# Editing a nanobody against a bacterial 2'-5' RNA ligase

The target is a bacterial 2'-5' RNA ligase: MTNPAWTHRTAVVFIPPAGVWPPIQAIRHEHDRQIQRWMPHVTLLYPFAPRDEVPALLPSLEAACAALSPFEAVLASFQVFQHRADRSTLWLAPEPREAFVRLQAVLQAAAPAYAHTSRFPSGFTPHLSVGQSGSATQVQALLERLGETWTPLVFQVTGVSIIAREGNRPFEVIRTLPLG

The starting nanobody binder, numbered sequentially rather than by an antibody scheme: QVQLVESGGGLVQAGGSLRLSCAASGRTYDFAAMGWFRQAPGKEREIVGAIDDAEDKIYYADSVRGRVTISRDYAQNTVYLQMNSLKPEDTAVYYCAAQLVFLDGYGFDSKDFDYWGQGTQVTVSS

The predicted pose of the binder on its target:
Amino acid sequence: MTNPAWTHRTAVVFIPPAGVWPPIQAIRHEHDRQIQRWMPHVTLLYPFAPRDEVPALLPSLEAACAALSPFEAVLASFQVFQHRADRSTLWLAPEPREAFVRLQAVLQAAAPAYAHTSRFPSGFTPHLSVGQSGSATQVQALLERLGETWTPLVFQVTGVSIIAREGNRPFEVIRTLPLG
Amino acid sequence: QVQLVESGGGLVQAGGSLRLSCAASGRTYDFAAMGWFRQAPGKEREIVGAIDDAEDKIYYADSVRGRVTISRDYAQNTVYLQMNSLKPEDTAVYYCAAQLVFLDGYGFDSKDFDYWGQGTQVTVSS
């Protein structure tokens, strides 16, 4: 039996609608060193399959997405991952959290070779990263300042995307998988 | 299971050169980063250098900068460490390591690497 291959050059993500990007990108322009590589996104499966192996996975992923109803989501609050004393990630917490957890679980079950949650001791935490910061004090000050003026973003989750990059180029959408 | 397998270690005279190789066995991975660490007796494991495909750069520790070259064969999922002008203080066990993906807030600390080889001894005699 051939073991499935994994690559950091593809992912399955939720991408918020373009209409809500401007306030997200304003934060990311200042704080997110990944802005040139990644569009705004909530990661669902990463790493994922080599691009040329994605077509074989589409039937199961499409069926899984078709079985879920679209839902309303909100980006209303910021959270922090503190990875080290001097390394933190600031992120928007998509709500309702349980809908994104369910979405990820369904996708993971449809592509079980790509269920790579071992890097996170607490399992899957849905998040939309907007920046990286240093010390906990610095990132908490940033979180408080952004939270004072943030207007919640409300949108419909109607599908997920498979994204890929080649060489040094940014990720691009190669397939959209509608929810049912 | 992924195994990283180092080769090329050994005994060399000061001023000499060695080329270390590290190949992944088992599953085929396109790692976001691969690199080399070393640990001398009684010291903490320290990075030597890494190729970071996620940010398209190569990192070298200051202690070896200018004396080592790291390269990667993506088709064979192999990383190489060419070490020149070796000094007795380069004596250590050298470990290959890999990051499966780039995660925000991770760098090149040993705790940021997912997979590790068993190590190969490099001994530099005066």

All structures and effects on binding described here are computed predictions, not measurements.

## The binder's loop contacts

Q: The first variant edits the binder from A to K at position 32, G to Y at 107 and D to N at 112. A32 rests against target H8, G107 grazes target R87, and D112 forms salt bridges with target R84 and R87. What follows?

A: The combination is predicted to be very harmful, with no reliable placement on the target. Added bulk and a lost negative charge are both plausible causes. The starting design remains the current lead.

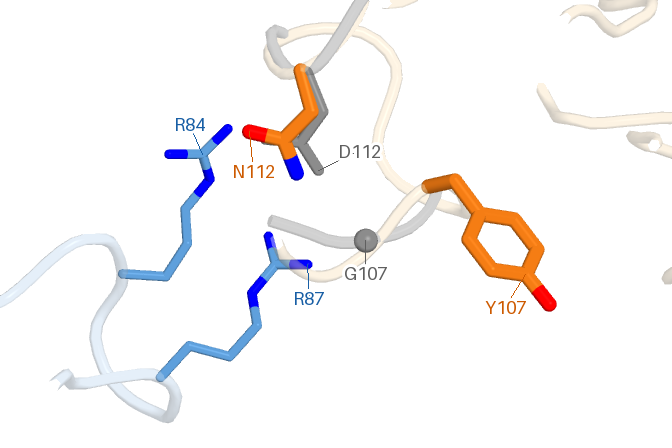
The edits at 107 and 112, overlaid on the earlier pose near R84 and R87, with old side chains gray, new ones orange and target residues blue. In every panel, a dashed line is a polar contact in that particular model; the text goes by what most predictions agree on, which may be fewer bonds.

Q: Binder D30 hydrogen-bonds to target W6 and T7 and pairs with R9, while binder V101 lies against target Y46 and P47. What about D to S at position 30 with V to L at 101?

A: The predicted harm is large, and the binding geometry becomes uncertain. Serine cannot keep the salt bridge, and leucine may fit poorly.

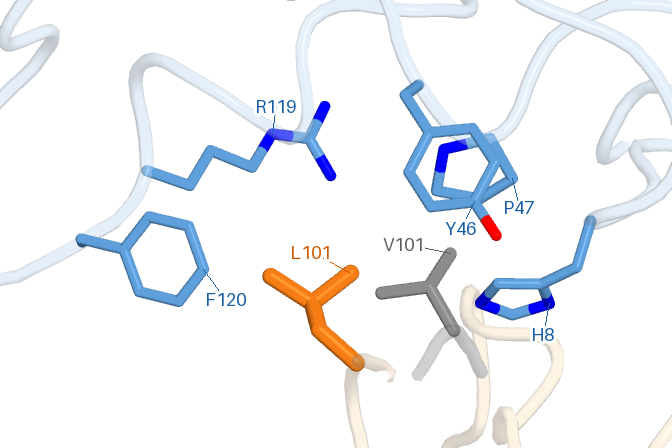
V to L at 101, near target Y46, P47 and F120.

Q: Binder T28 touches target A5 and bonds backbone to backbone with W6, which binder Y29 also contacts. How do T to F at position 28 and Y to H at 29 fare?

A: They are predicted to be very harmful, leaving no dependable pose. They may disturb how CDR1 lies along the target's N-terminal loop.

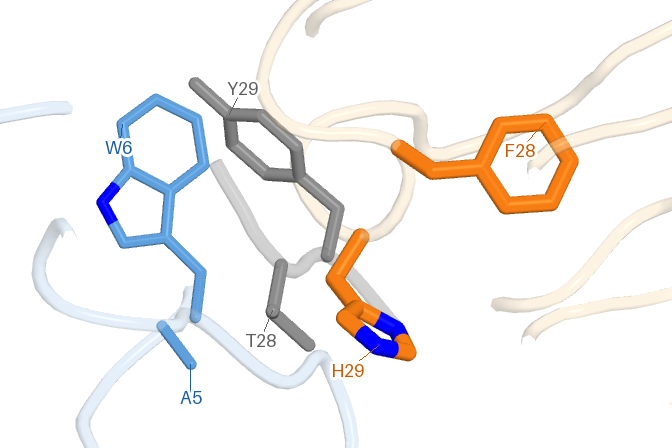
The edits at 28 and 29, beside target A5 and W6.

Q: Next come K to P at position 57, which has no lasting target contact, and D to Y at 112, the partner of target R84 and R87. What happens?

A: This pair is predicted to be strongly harmful, and the complex is poorly defined. Tyrosine removes the charge, although proline could also distort CDR2.

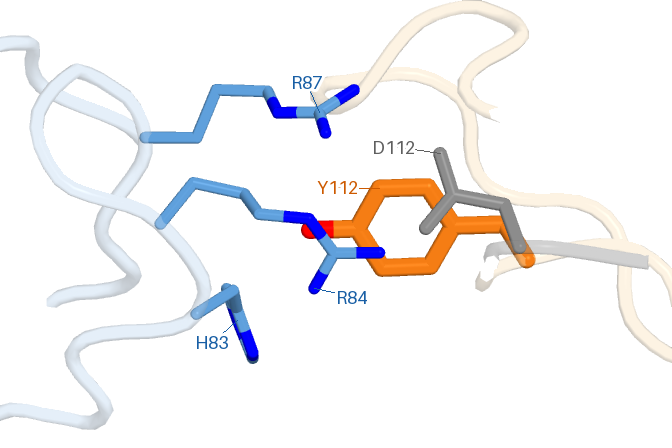
D to Y at 112, overlaid on the earlier pose near target H83, R84 and R87.

## CDR2 and its neighboring loops

Q: Binder E55 hydrogen-bonds to target Q34, while binder F108 and K111 brush target R87 and R84, respectively. What comes of E to N at position 55, F to Q at 108 and K to W at 111?

A: Substantial harm is predicted, with no trustworthy pose. The sparse original contacts do not explain why.

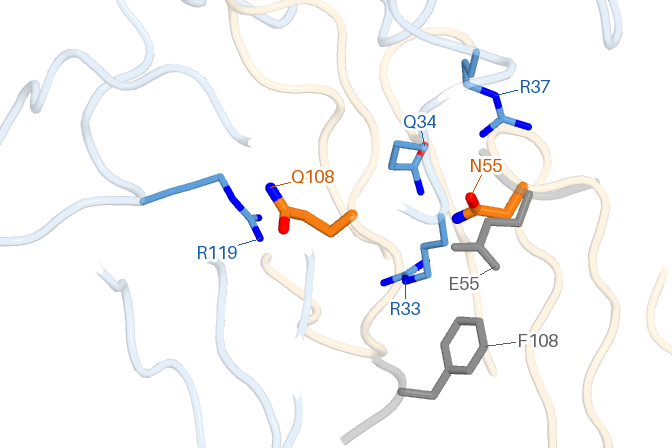
The edits at 55 and 108, overlaid on the earlier pose with target Q34, R37 and R119.

Q: Binder F102 leans on target Q34, and binder G105 lightly touches target R33, H83, R87 and T89. What about F to G at position 102 with G to T at 105?

A: The variant is predicted to be very harmful and cannot be placed reliably. Moving the glycine may change the shapes CDR3 can adopt.

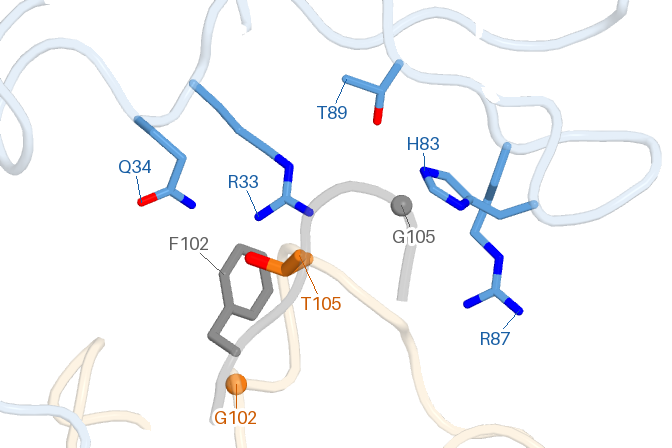
The edits at 102 and 105, among target Q34, H83, R87 and T89.

Q: Another variant has Y to D at position 29 and E to H at 55, where the old residues contact target W6 and Q34, respectively. How does it compare?

A: It too is predicted to be very harmful, with its position unresolved. Losing tyrosine's broad surface against W6 may contribute.

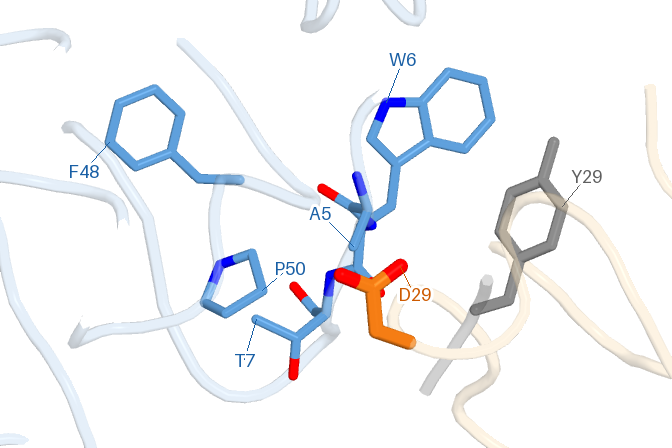
Y to D at 29, overlaid on the earlier pose near target W6 and F48.

Q: Binder D56 rests against target N168, and binder L103 against target F120. What do D to N at position 56 and L to K at 103 do?

A: They are predicted to be helpful, and this variant becomes the current lead. N56 only grazes N168, and K103 sits near the like charge of target R119. Binder Y106 gains contact and a hydrogen bond with target R33, which may help, but the edited residues' own contacts do not explain the gain.

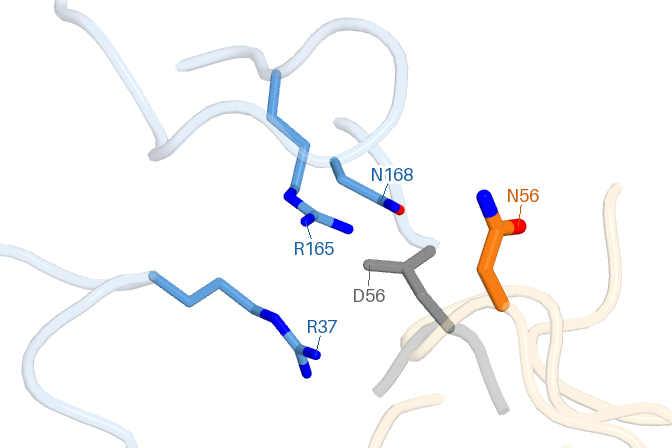
D to N at 56, near target R37, R165 and N168.

## Around the target's arginines

Q: In the current lead, T28 brushes target P4, A5 and W6, D104 hydrogen-bonds to target T89 and touches Q132, and D112 pairs with target R84 and R87. What about T to R at position 28 with D to N at both 104 and 112?

A: The set is predicted to be harmful and is dropped. R28 contacts target A5 and W6, but both asparagines make only faint contacts, and binder Y106 leaves target R33. Removing acids probably suits this arginine-rich surface poorly.

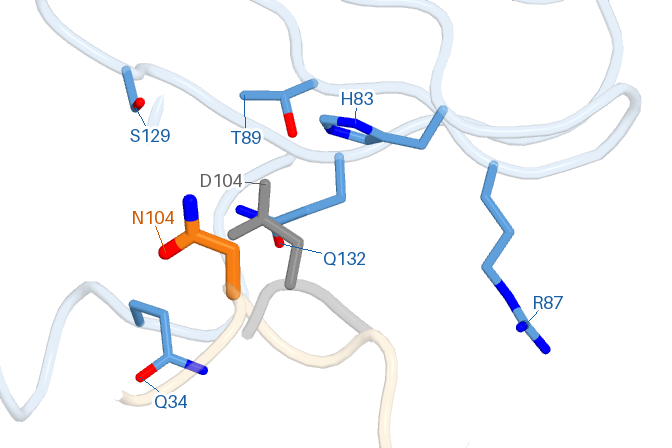
D to N at 104, near target H83, T89 and Q132.

Q: Binder L100 contacts target W6, P47 and R119, F102 contacts target H8, R37, R165 and F171, and Y106 bonds to target R33. How do L to M at position 100, F to I at 102 and Y to F at 106 fare?

A: Together they are predicted to be helpful, and all enter the current lead. M100 keeps W6 and P47 and reaches target H116, while I102 has no persistent contact. F106 spreads across target R33, R87, Q132 and S133, and binder G107's backbone bonds to R87. CDR3 may be seated better, though no single edit can be credited.

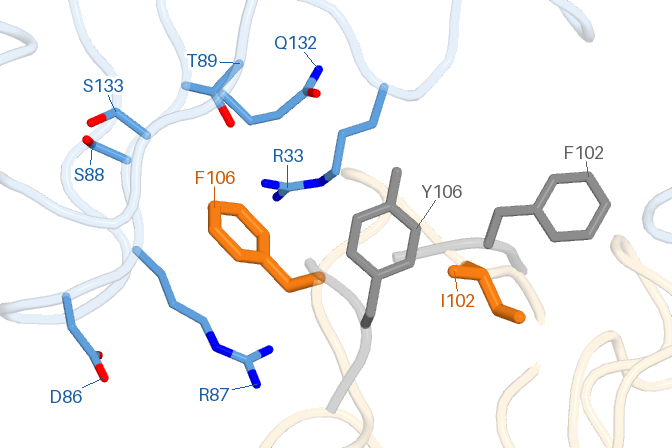
The edits at 102 and 106, with target R33, R87, Q132 and S133.

Q: Binder E55 now forms a salt bridge with target R37, and F106 has the broad contact just described. What follows from E to Q at position 55 and F to Q at 106?

A: The predicted effect is helpful, and both edits are carried forward. The glutamines touch the target only lightly, and binder D53 loses bonds to target H8 and R9. However, binder V101 gains target H8, and binder K103 settles against target W38 and hydrogen-bonds to H41. The benefit may come from this repositioning.

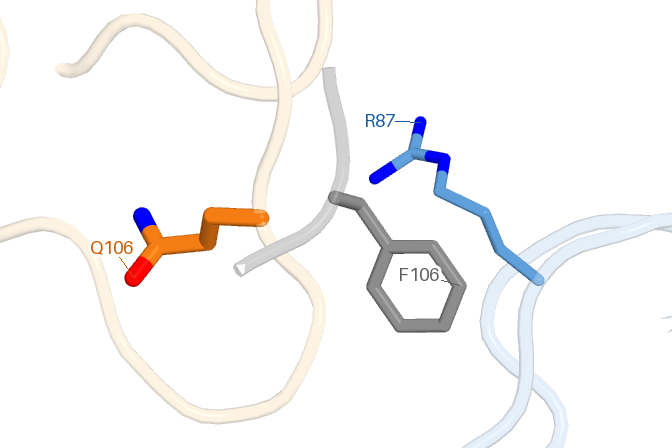
F to Q at 106 beside target R87, with the old binder overlaid on the new pose.

Q: Binder D30 bonds to target W6, T7 and H8 and pairs with R9, while Q106 skims target R87. What about D to L at position 30 with Q to F at 106?

A: This is predicted to be very harmful. F106 regains broad contact, but L30, though still against T7, H8 and R9, loses the salt bridge and the bonds to T7 and H8. Binder D104 also loses its bonds to target H83 and H127. Since an earlier lead carried F106, losing D30 is the likelier cause.

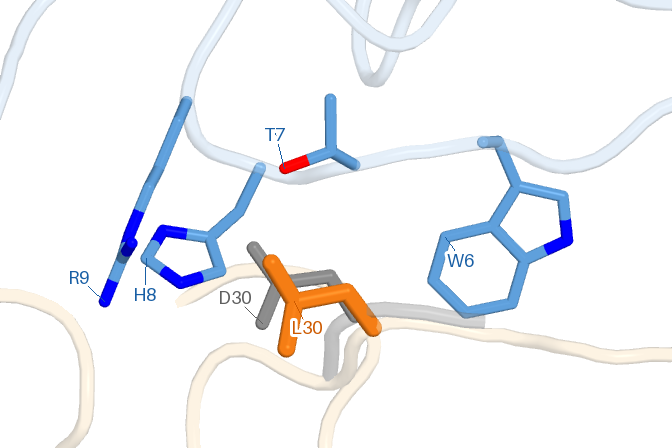
D to L at 30, against target W6, T7, H8 and R9.

## The CDR3 tip and its flanks

Q: Binder A54 hydrogen-bonds through its backbone to target R37 and R165, and I102 grazes R37. What do A to D at position 54 and I to Y at 102 bring?

A: The prediction is strongly harmful, even though D54 forms salt bridges with both arginines and Y102 bonds to target Q34. Binder K103 loses its W38 contact and H41 bond, and binder D30 its bond to target H8. The larger side chains may displace these more valuable contacts.

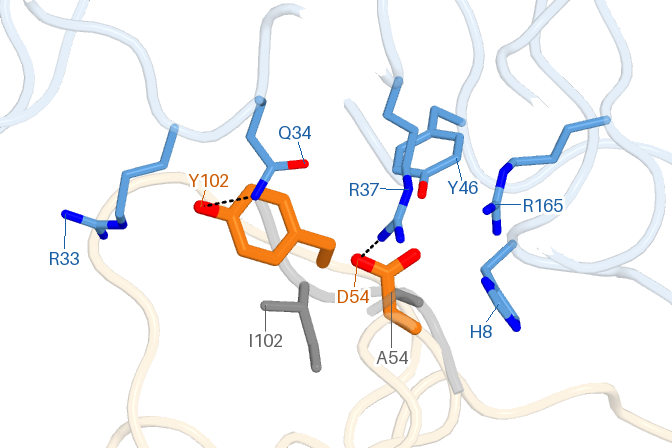
The edits at 54 and 102, with target Q34, R37 and R165.

Q: Binder Y29 lies against target N3 and W6 and bonds to N3, while G105's backbone bonds to target R87. How do Y to N at position 29 and G to F at 105 compare?

A: They are predicted to be very harmful, and no convincing pose emerges. Lost aromatic contact or crowding at 105 could be responsible.

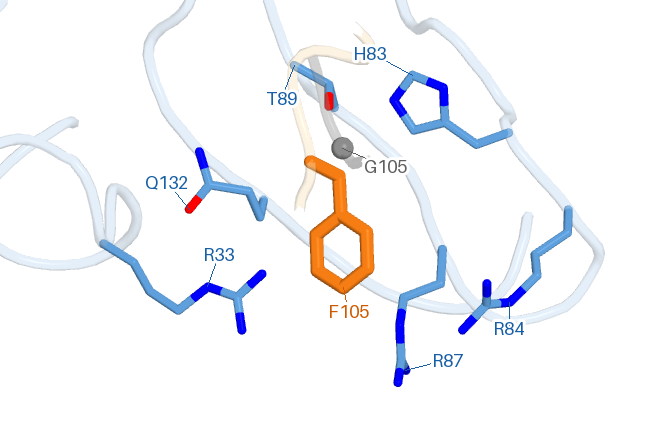
G to F at 105, among target H83, R87, T89 and Q132.

Q: Binder N56 brushes target N168, and K103 lies against target W38, H41 and Y46, bonding to H41. What happens with N to D at position 56 and K to F at 103?

A: Large harm is predicted. D56 rests on N168, and F103 turns to target F120, as the original leucine did. The bonds from binder D30 to target H8 and from binder D104 to target H127 disappear. Lysine's reach and polar tip probably suit the H41 site better, although position 56 changes alongside it again.

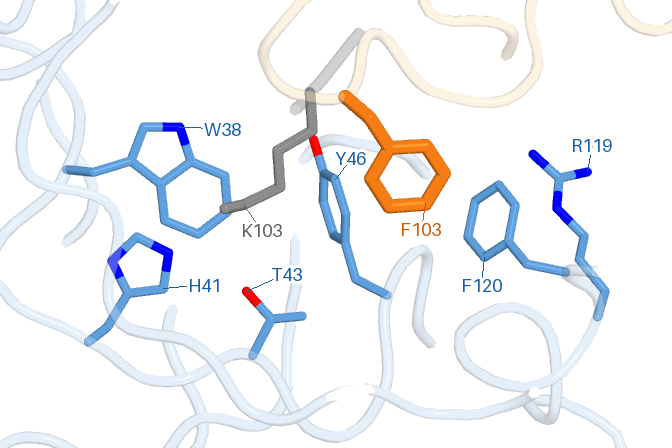
K to F at 103, with target W38, H41, Y46 and F120.

Q: The backbones of binder D53, A54 and G105 hydrogen-bond to target R9, to R37 and R165, and to R87, respectively. What about D to S at position 53, A to L at 54 and G to P at 105?

A: The trio is predicted to be very harmful, leaving the pose undetermined. Leucine may crowd the arginines, and proline restricts the backbone.

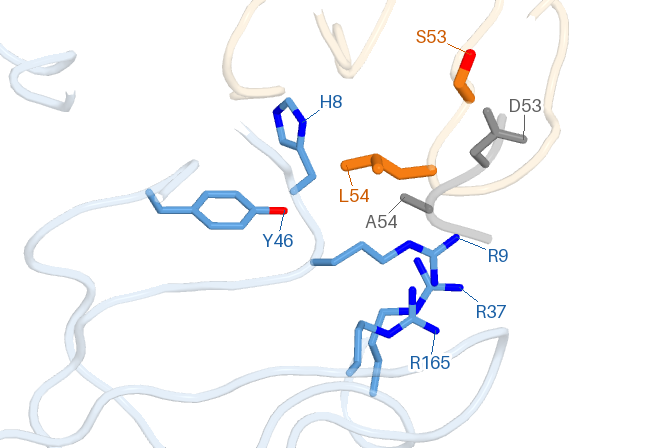
The edits at 53 and 54, near target R9, R37 and R165.

## What the target wants

The best design carries Q55, N56, M100, I102, K103 and Q106, and is predicted to bind far better than the start, with a confidently modelled interface: QVQLVESGGGLVQAGGSLRLSCAASGRTYDFAAMGWFRQAPGKEREIVGAIDDAQNKIYYADSVRGRVTISRDYAQNTVYLQMNSLKPEDTAVYYCAAQMVIKDGQGFDSKDFDYWGQGTQVTVSS

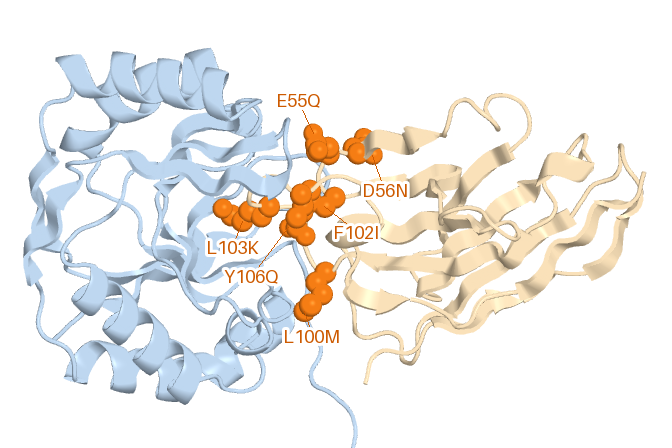
The final complex, with the target pale blue, the binder pale orange and side chains that differ from the start as orange spheres.

No edit is tested alone, so these preferences are inferences. The predictions favor a CDR1 that pairs with the backbone of target W6 and H8, with an aromatic at binder position 29 and an acid at 30 facing target R9. They favor hydrophobic side chains at binder 100 and 101 against target W6, Y46 and P47, and a lysine at 103 reaching target W38 and H41. Binder D104 holds target H83 and H127, while acids at binder 109 and 112 meet target R84 and R87.

Small residues appear best at binder 54 and 105, whose backbones bond to target arginines, and neutral amides suit 55, 56 and 106. The predictions argue against removing the acids at 30, 104 and 112, enlarging 54 or 105, or adding salt bridges and aromatic contacts at the expense of the contacts made by binder D30, K103 and D104.